# Side-chain preferences of a minibinder against Staphylococcus epidermidis SE_0451

The surface covered by the binder on SE_0451, a UPF0178 protein from Staphylococcus epidermidis, consists of a β-strand, the loops on either side of it and a small part of a neighbouring helix. It mixes aromatic and aliphatic side chains with polar and charged ones. The binder is a 93-residue miniprotein.

Target sequence: MKTNVIIDGDACPVVNSVIELTKGTGIFVTILRSFSHFSQQIQPEHVKIVYVDDGPDAVDYKIVELASNNDIVITQDYGLASLLIDKVHTVMHHKGNIYHSNNIQSLLDQRYLNAQIRRRGGRHKGPPPFTTEDRLKFEHAFRKIINQI

Starting binder sequence: MSPTLRRMLELLYLTLKGGLNKFELIFGAVTLEIRQRPFTERSISTSVLVKVLKPDGSIRSRTVRAILDKAKIAEDSAEVVAEVARTIEELQQ

In silico complex, binder last:
């Protein structure tokens, strides 16, 4: 069976890490982006890029449609992750955390609360920059997962 | 031609001219799958699989093939885009 790594690619800082770590393994990579994030970068043979027209959640819906039980999905979207947990092998955040059914509702509740704070005009700092430490954490977690396949 | 179809065809043009491989463009019922590889030192072998999802759920498809001369990459890419546009219209009928 072929494993496909599906990346929610519009704001993913670990795309290159996934490409490099899957090279030569028999694992394929599908990167999804909206049309507004079109890029002319050449990709290796094991990588396919799928561009979907701009629309609310169009990338998310396509990922749910494409994903199968052997796949690994990389997304920072907890709502998308909740739809995928029971459909795929693994759902991962770009910081290396694995989404689990036992804590997904807590994560969704926290996301809802943060959105309420922003609507009320409260000061909410943006996410911290993606660091070298974050990348290494992701890469170590990702290596473990692909070695199990 | 709708503005959104025009946008898809513009992205196809950029994909072909840039020599990009393993791209897929999806707009509505239309999917374009692009494959490109070196043919000679001066040329690129290009394949665009055009898929149209019909209202009855069936998929109709046709592949547009060309050899793109690197010295005329913009002109040759534009010719492929025009053929893909005609192919989309034919498959939608």
């Amino acid at each position: 069976m072929k494993t496909n790594v599906i990346i929610d690619g519009d704001a993913c800082p670990v795309v290159n890490s996934v490409i490099e770590l899957t090279k030569g393994t028999g694992i394929f990579v599908t990167i999804l982006r909206s049309f507004s994030h079109f890029s002319q970068q050449i990709q290796p043979e094991h990588v396919k890029i799928v561009y979907v027209d701009d629309g609310p959640d169009a990338v998310d819906y396509k990922i749910v449609e494409l994903a199968s039980n052997n796949d690994i999905v990389i997304t920072q979207d907890y709502g998308l992750a909740s739809l995928l947990i029971d459909k795929v092998h693994t759902v991962m955040h770009h910081k290396g955390n694995i989404y689990h059914s036992n804590n997904i509702q807590s994560l969704l509740d926290q996301r809802y609360l943060n959105a309420q704070i922003r609507r009320r005009g409260g000061r909410h700092k943006g996410p911290p920059p993606f660091t070298t430490e974050d990348r290494l954490k992701f890469e170590h977690a990702f290596r473990k997962i692909i070695n199990q396949i | 031609m709708s503005p959104t179809l025009r946008r898809m065809l513009e992205l196809l043009y950029l994909t072909l001219k840039g020599g990009l491989n393993k791209f897929e463009l999806i707009f509505g019922a239309v999917t374009l799958e692009i494959r490109q590889r070196p043919f000679t030192e001066r040329s690129i072998s290009t394949s665009v699989l055009v898929k149209v999802l019909k209202p009855d759920g069936s998929i109709r498809s046709r592949t547009v093939r060309a050899i793109l001369d690197k010295a005329k990459i913009a002109e040759d890419s534009a010719e492929v885009v025009a053929e893909v546009a005609r192919t989309i219209e034919e498959l939608q009928q």

All structures here are computed, and each effect reflects how a structure prediction model rates the interface, with nothing measured experimentally. Each design makes one substitution in the working design, meaning the best binder so far, and is compared with it. Substituted positions always belong to the binder.

## 1. L14H

L14 lies in the first helix, and its contacts are unknown because the starting binder cannot be placed reliably on the target. With histidine, predicted affinity is essentially unchanged. The placement remains uncertain, allowing no structural explanation, and the starting sequence stays as the working design.

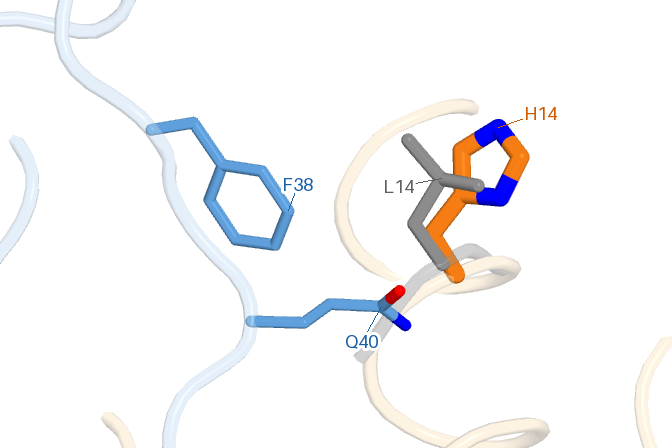
L14H is shown with target F38 and Q40, with the old side chain in gray, the new one in orange and target residues in blue. In every panel, a dashed line is a polar contact in that particular model; the text follows the consensus of the predictions, so the two can differ.

## 2. F23V

F23, in the first strand, likewise has no contacts that can be assigned. Predicted affinity rises sharply with valine, and F23V enters the working design. The binder now adopts a defined position, with V23 against target Y51. Valine favors β-structure and probably fits where the larger ring hinders the two strands from meeting.

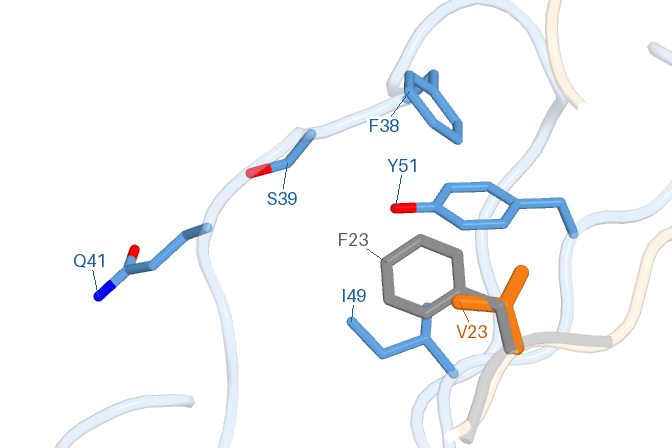
F23V is shown with target F38, S39, Q41, I49 and Y51.

## 3. T4S

T4, early in the first helix, only grazes target D53. Computed binding goes up with serine, which is carried forward. S4 hydrogen-bonds to target D53, although binder R7 loses a salt bridge to target D54. Without threonine's methyl group, the hydroxyl may turn more easily toward the carboxylate.

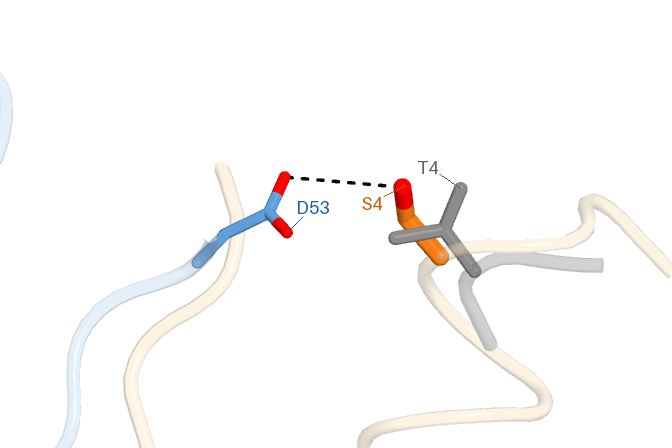
T4S is shown with target D53.

## 4. N21P

N21, in the loop before the first strand, hydrogen-bonds to the backbone of target Q43. Proline is predicted to be harmless but offers no gain, so N21 stays. P21 rests against target I42 while several contacts shift elsewhere, suggesting that the hydrogen bond is dispensable.

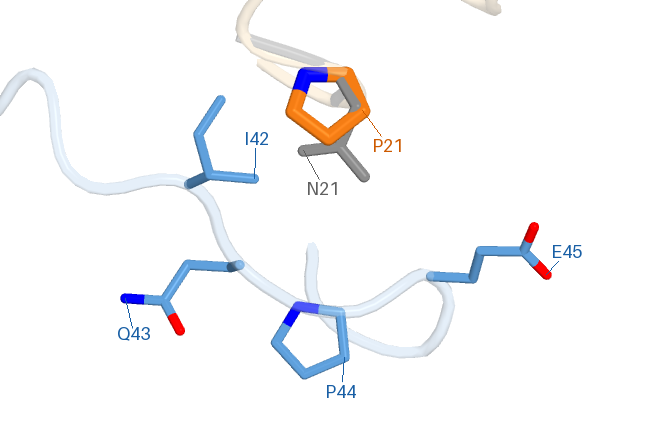
N21P is shown with target I42, Q43, P44 and E45.

## 5. I26D

In the first strand, I26 lies against target V50 and K62, and its backbone hydrogen-bonds to those of target Y51 and D53. Aspartate is predicted to destabilize the complex severely and is not kept. D26 forms a salt bridge with target K62, but loses the nonpolar packing and the backbone bond to target D53, and sits near the like charge of target E65. The ion pair apparently cannot repay these costs.

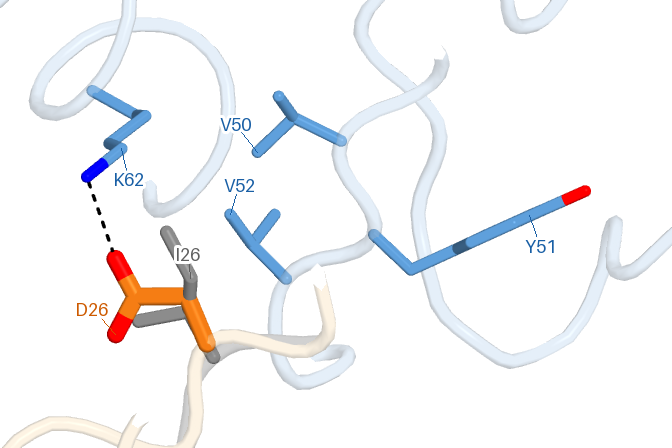
I26D is shown with target V50, Y51, V52 and K62.

## 6. T15F

T15, in the first helix, makes marginal contact with target F38. Predicted affinity is far lower with phenylalanine, so threonine remains. The binder no longer has a dependable position on the target. Crowding by the large ring is plausible, but there are no reliable contacts to confirm it.

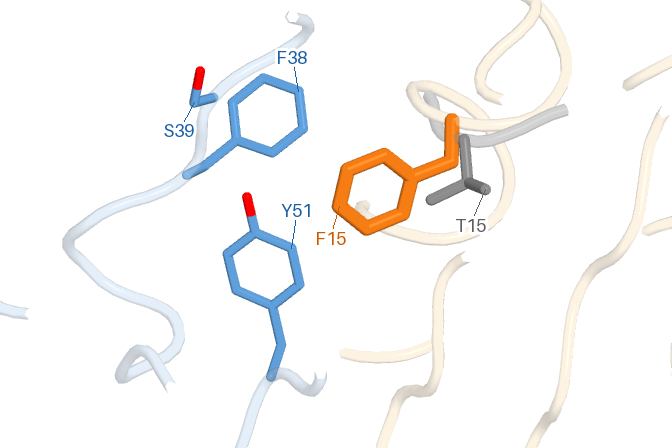
T15F is shown with target F38, S39 and Y51.

## 7. F27A

The ring of F27, in the first strand, leans on target D53. Alanine is predicted to stabilize the complex and joins the working design. A27 only brushes target F35 and D53, and binder N21 loses its bond to target Q43. The gain may come from removing a rigid, nonpolar ring from beside a carboxylate that prefers water or polar partners.

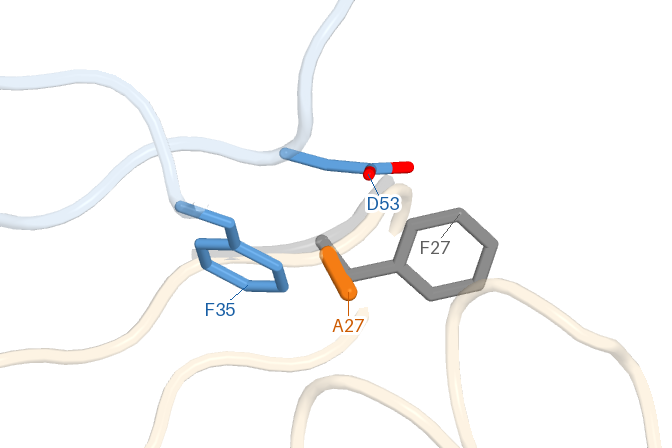
F27A is shown with target F35 and D53.

## 8. A27R

Arginine replaces A27, which lightly contacts target F35 and D53. Computed binding holds level, and alanine is retained. R27 presses against both residues and forms a salt bridge with target D53, while binder S4 loses its bond to that aspartate and binder L20 leaves target F38. These changes may cancel, and the tolerance of arginine suggests that size alone is not phenylalanine's drawback.

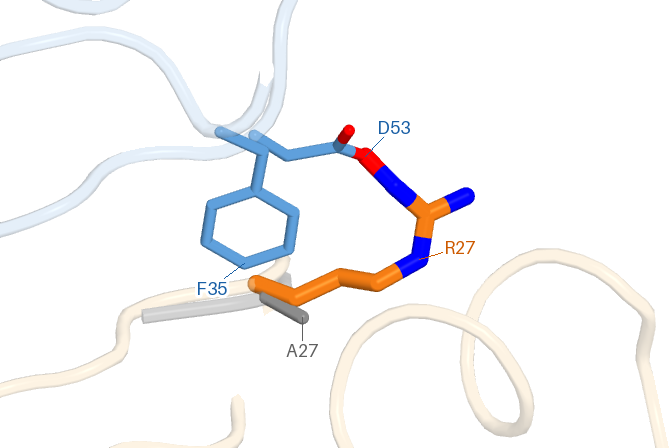
A27R is shown with target F35 and D53.

## 9. R7V

R7, in the first helix, lies against target F35. Valine leaves predicted affinity about where it was and is not adopted. V7 keeps the contact, amid some rearrangement elsewhere, so the aliphatic part of arginine is probably what serves the ring.

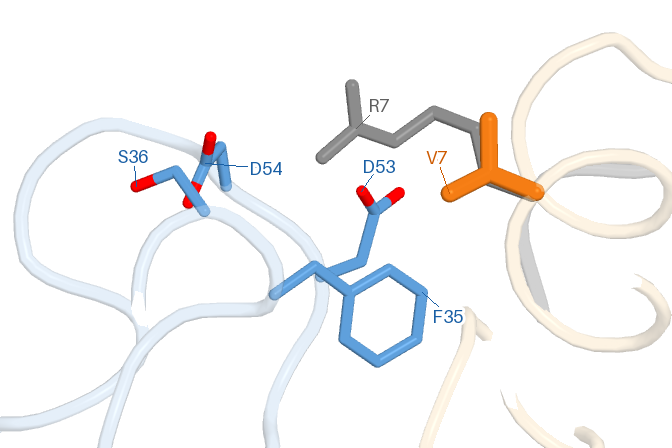
R7V is shown with target F35, S36, D53 and D54.

## 10. I26V

I26 now contacts target V50, V52 and K62 and pairs with the backbone of target Y51 and D53. Shortening it to valine is predicted to be harmless, and the working design is unchanged. V26 preserves both backbone bonds and the contact with target V52, while binder E24 gains a salt bridge to target K62. Unlike aspartate, a nonpolar β-branched residue seems able to sustain the strand pairing.

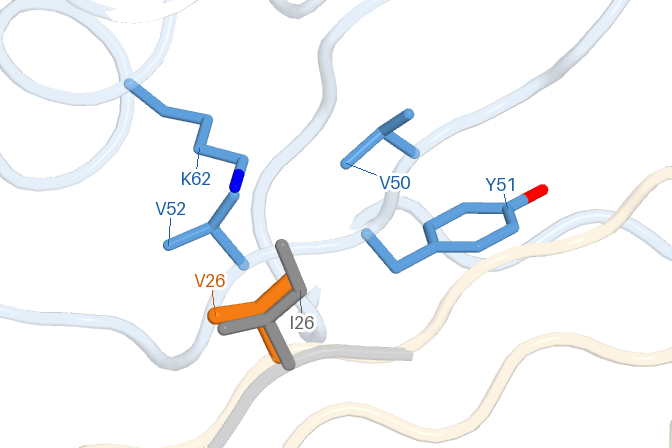
I26V is shown with target V50, Y51, V52 and K62.

## 11. L14D

In the working design, helical L14 sits against target F38. Predicted affinity hardly moves with aspartate, so leucine stays. D14 still meets the ring and adds a backbone-mediated hydrogen bond with target Q40, while binder L20 and K22 lose contacts with target I42 and K48, respectively. The position may be exposed enough to accommodate a charge.

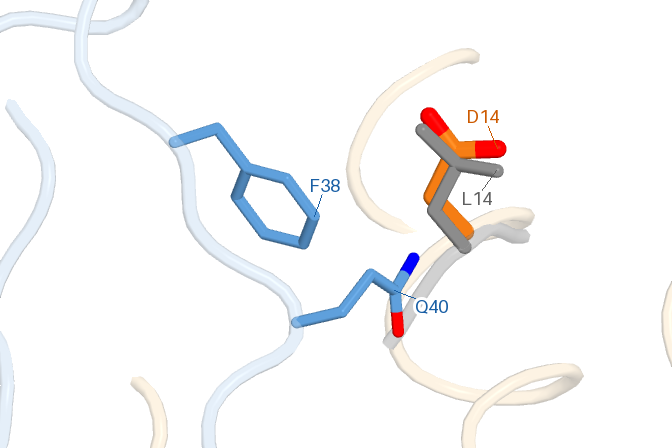
L14D is shown with target F38 and Q40.

## 12. R7K

Lysine takes the place of R7, the helical neighbour of target F35. Computed binding is much the same, and arginine is kept. K7 makes the same contact, as is reasonable for another long, positively charged side chain.

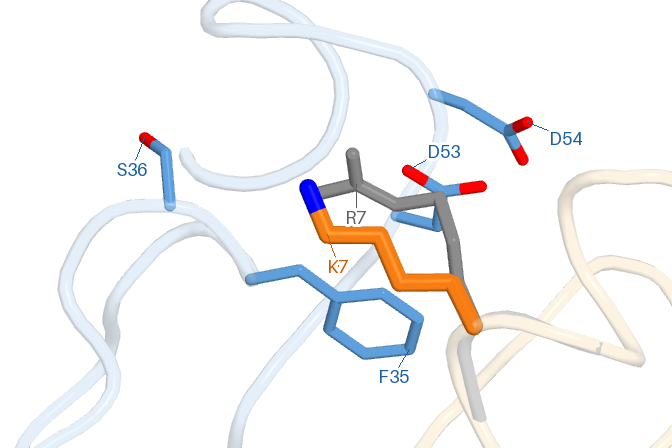
R7K is shown with target F35, S36, D53 and D54.

## 13. S4N

S4 hydrogen-bonds from the first helix to target D53. Asparagine has no appreciable effect on predicted affinity and is not carried forward. N4 keeps the bond and lies more fully against the aspartate, and binder R7 gains a bond to the backbone of target F35. Serine and asparagine may be equivalent because both supply the bond that threonine does not.

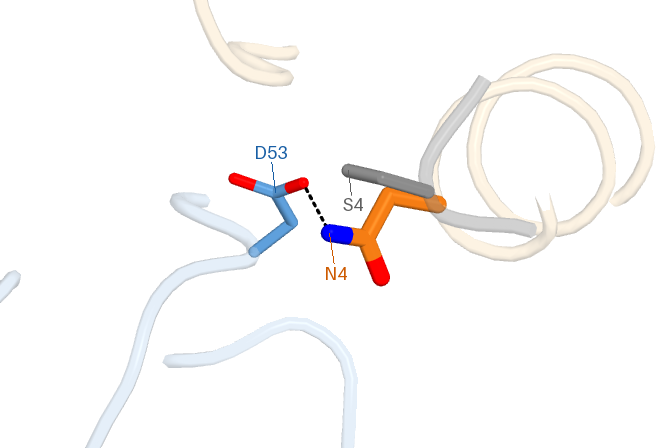
S4N is shown with target D53.

## 14. K22N

K22, in the first strand, hydrogen-bonds to the backbone of target E45, lies along target K48 and pairs with the backbone of target I49. Predicted affinity is slightly higher with asparagine, which enters the working design. N22 retains the latter two contacts and bonds to the backbone of target V47 instead of E45. Removing a positive charge beside target K48 may explain the small gain.

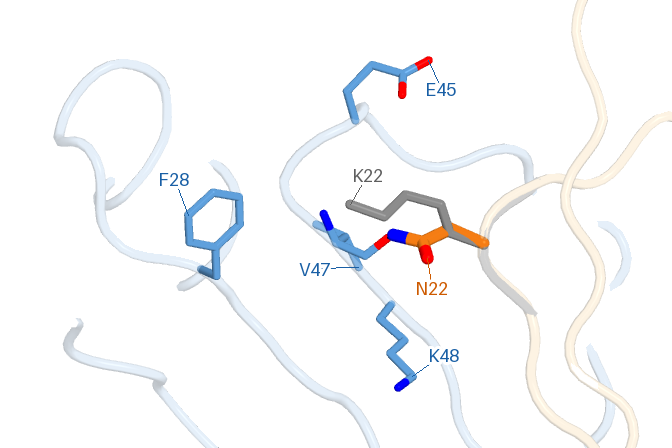
K22N is shown with target F28, E45, V47 and K48.

## 15. M8L

M8 reaches from the first helix to target F35. The change to leucine is predicted to be neutral, and methionine remains. L8 covers the same ring, suggesting that either nonpolar side chain suffices. New hydrogen bonds elsewhere, to target D54 and E45, bring no evident benefit.

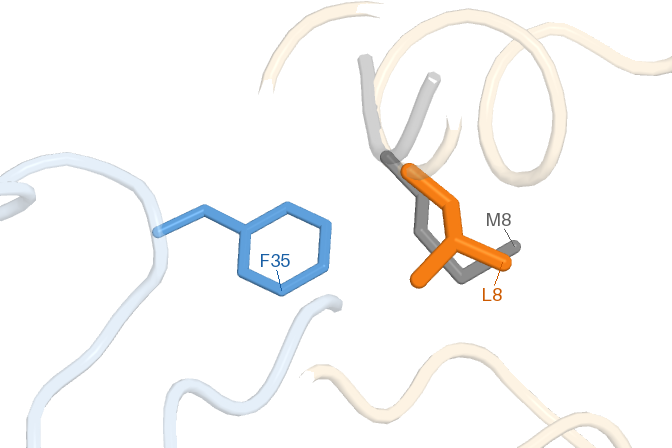
M8L is shown with target F35.

## 16. N22Y

Strand residue N22 bonds to the backbone of target V47 and I49 and touches target K48. With tyrosine, computed binding stays level, so asparagine is retained. Y22 loses the bond to target V47 but keeps the other contacts, and binder E33 gains a salt bridge to target K48. This fits the idea that shedding lysine's charge matters more than a particular side-chain bond.

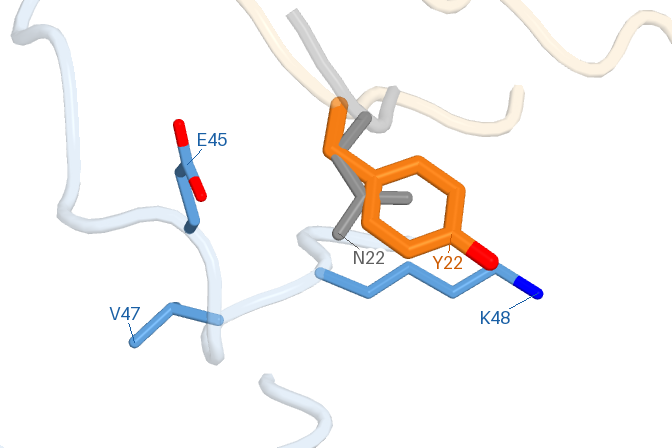
N22Y is shown with target E45, V47 and K48.

## 17. R7H

In the current working design, helical R7 touches target F35 and also forms a salt bridge with target D53. Predicted affinity is similar with histidine, which is not adopted. H7 keeps the ring contact without the salt bridge, and binder L20 leaves target F38. As with valine and lysine, reaching the ring seems sufficient.

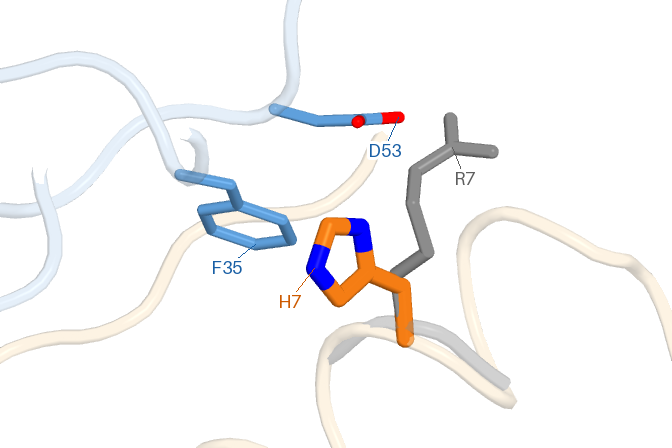
R7H is shown with target F35 and D53.

## What the target asks of a binder

The best design overall carries T4S/K22N/F23V/F27A. Its interface is confidently modelled, and its predicted affinity is far higher than that of the starting binder.

Final binder sequence: MSPSLRRMLELLYLTLKGGLNNVELIAGAVTLEIRQRPFTERSISTSVLVKVLKPDGSIRSRTVRAILDKAKIAEDSAEVVAEVARTIEELQQ

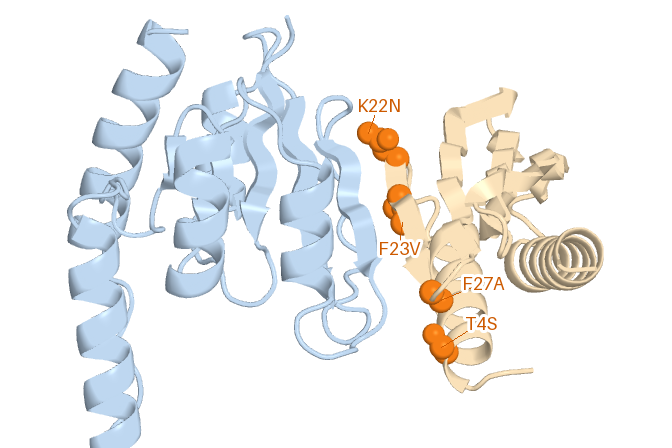
The final complex is shown with the target in pale blue, the binder in pale orange and the side chains that differ from the start as orange spheres.

The predictions favor a binder that pairs its first strand with the target's, using the backbone of positions 22, 24 and 26 to meet target I49, Y51 and D53. Compact, nonpolar β-branched residues suit this strand: valine at 23, against target Y51, and isoleucine or valine at 26, against target V52. Binder L25 also contacts target Y51, and binder E24 forms a salt bridge with target K48, though neither position is varied. An uncharged residue is slightly preferred at 22, and alanine or arginine suits 27.

The first helix and the following loop cover target F35 and F38 through binder positions 7, 8, 11, 14 and 20. Position 7 accepts varied chemistry, 8 takes methionine or leucine, and 14 tolerates aspartate. Position 4 does best with serine or asparagine, which hydrogen-bond to target D53.

The predictions disfavor phenylalanine at binder positions 15 and 23 and, less strongly, at 27. They also disfavor aspartate at 26, where a new salt bridge comes at the expense of nonpolar packing and backbone pairing.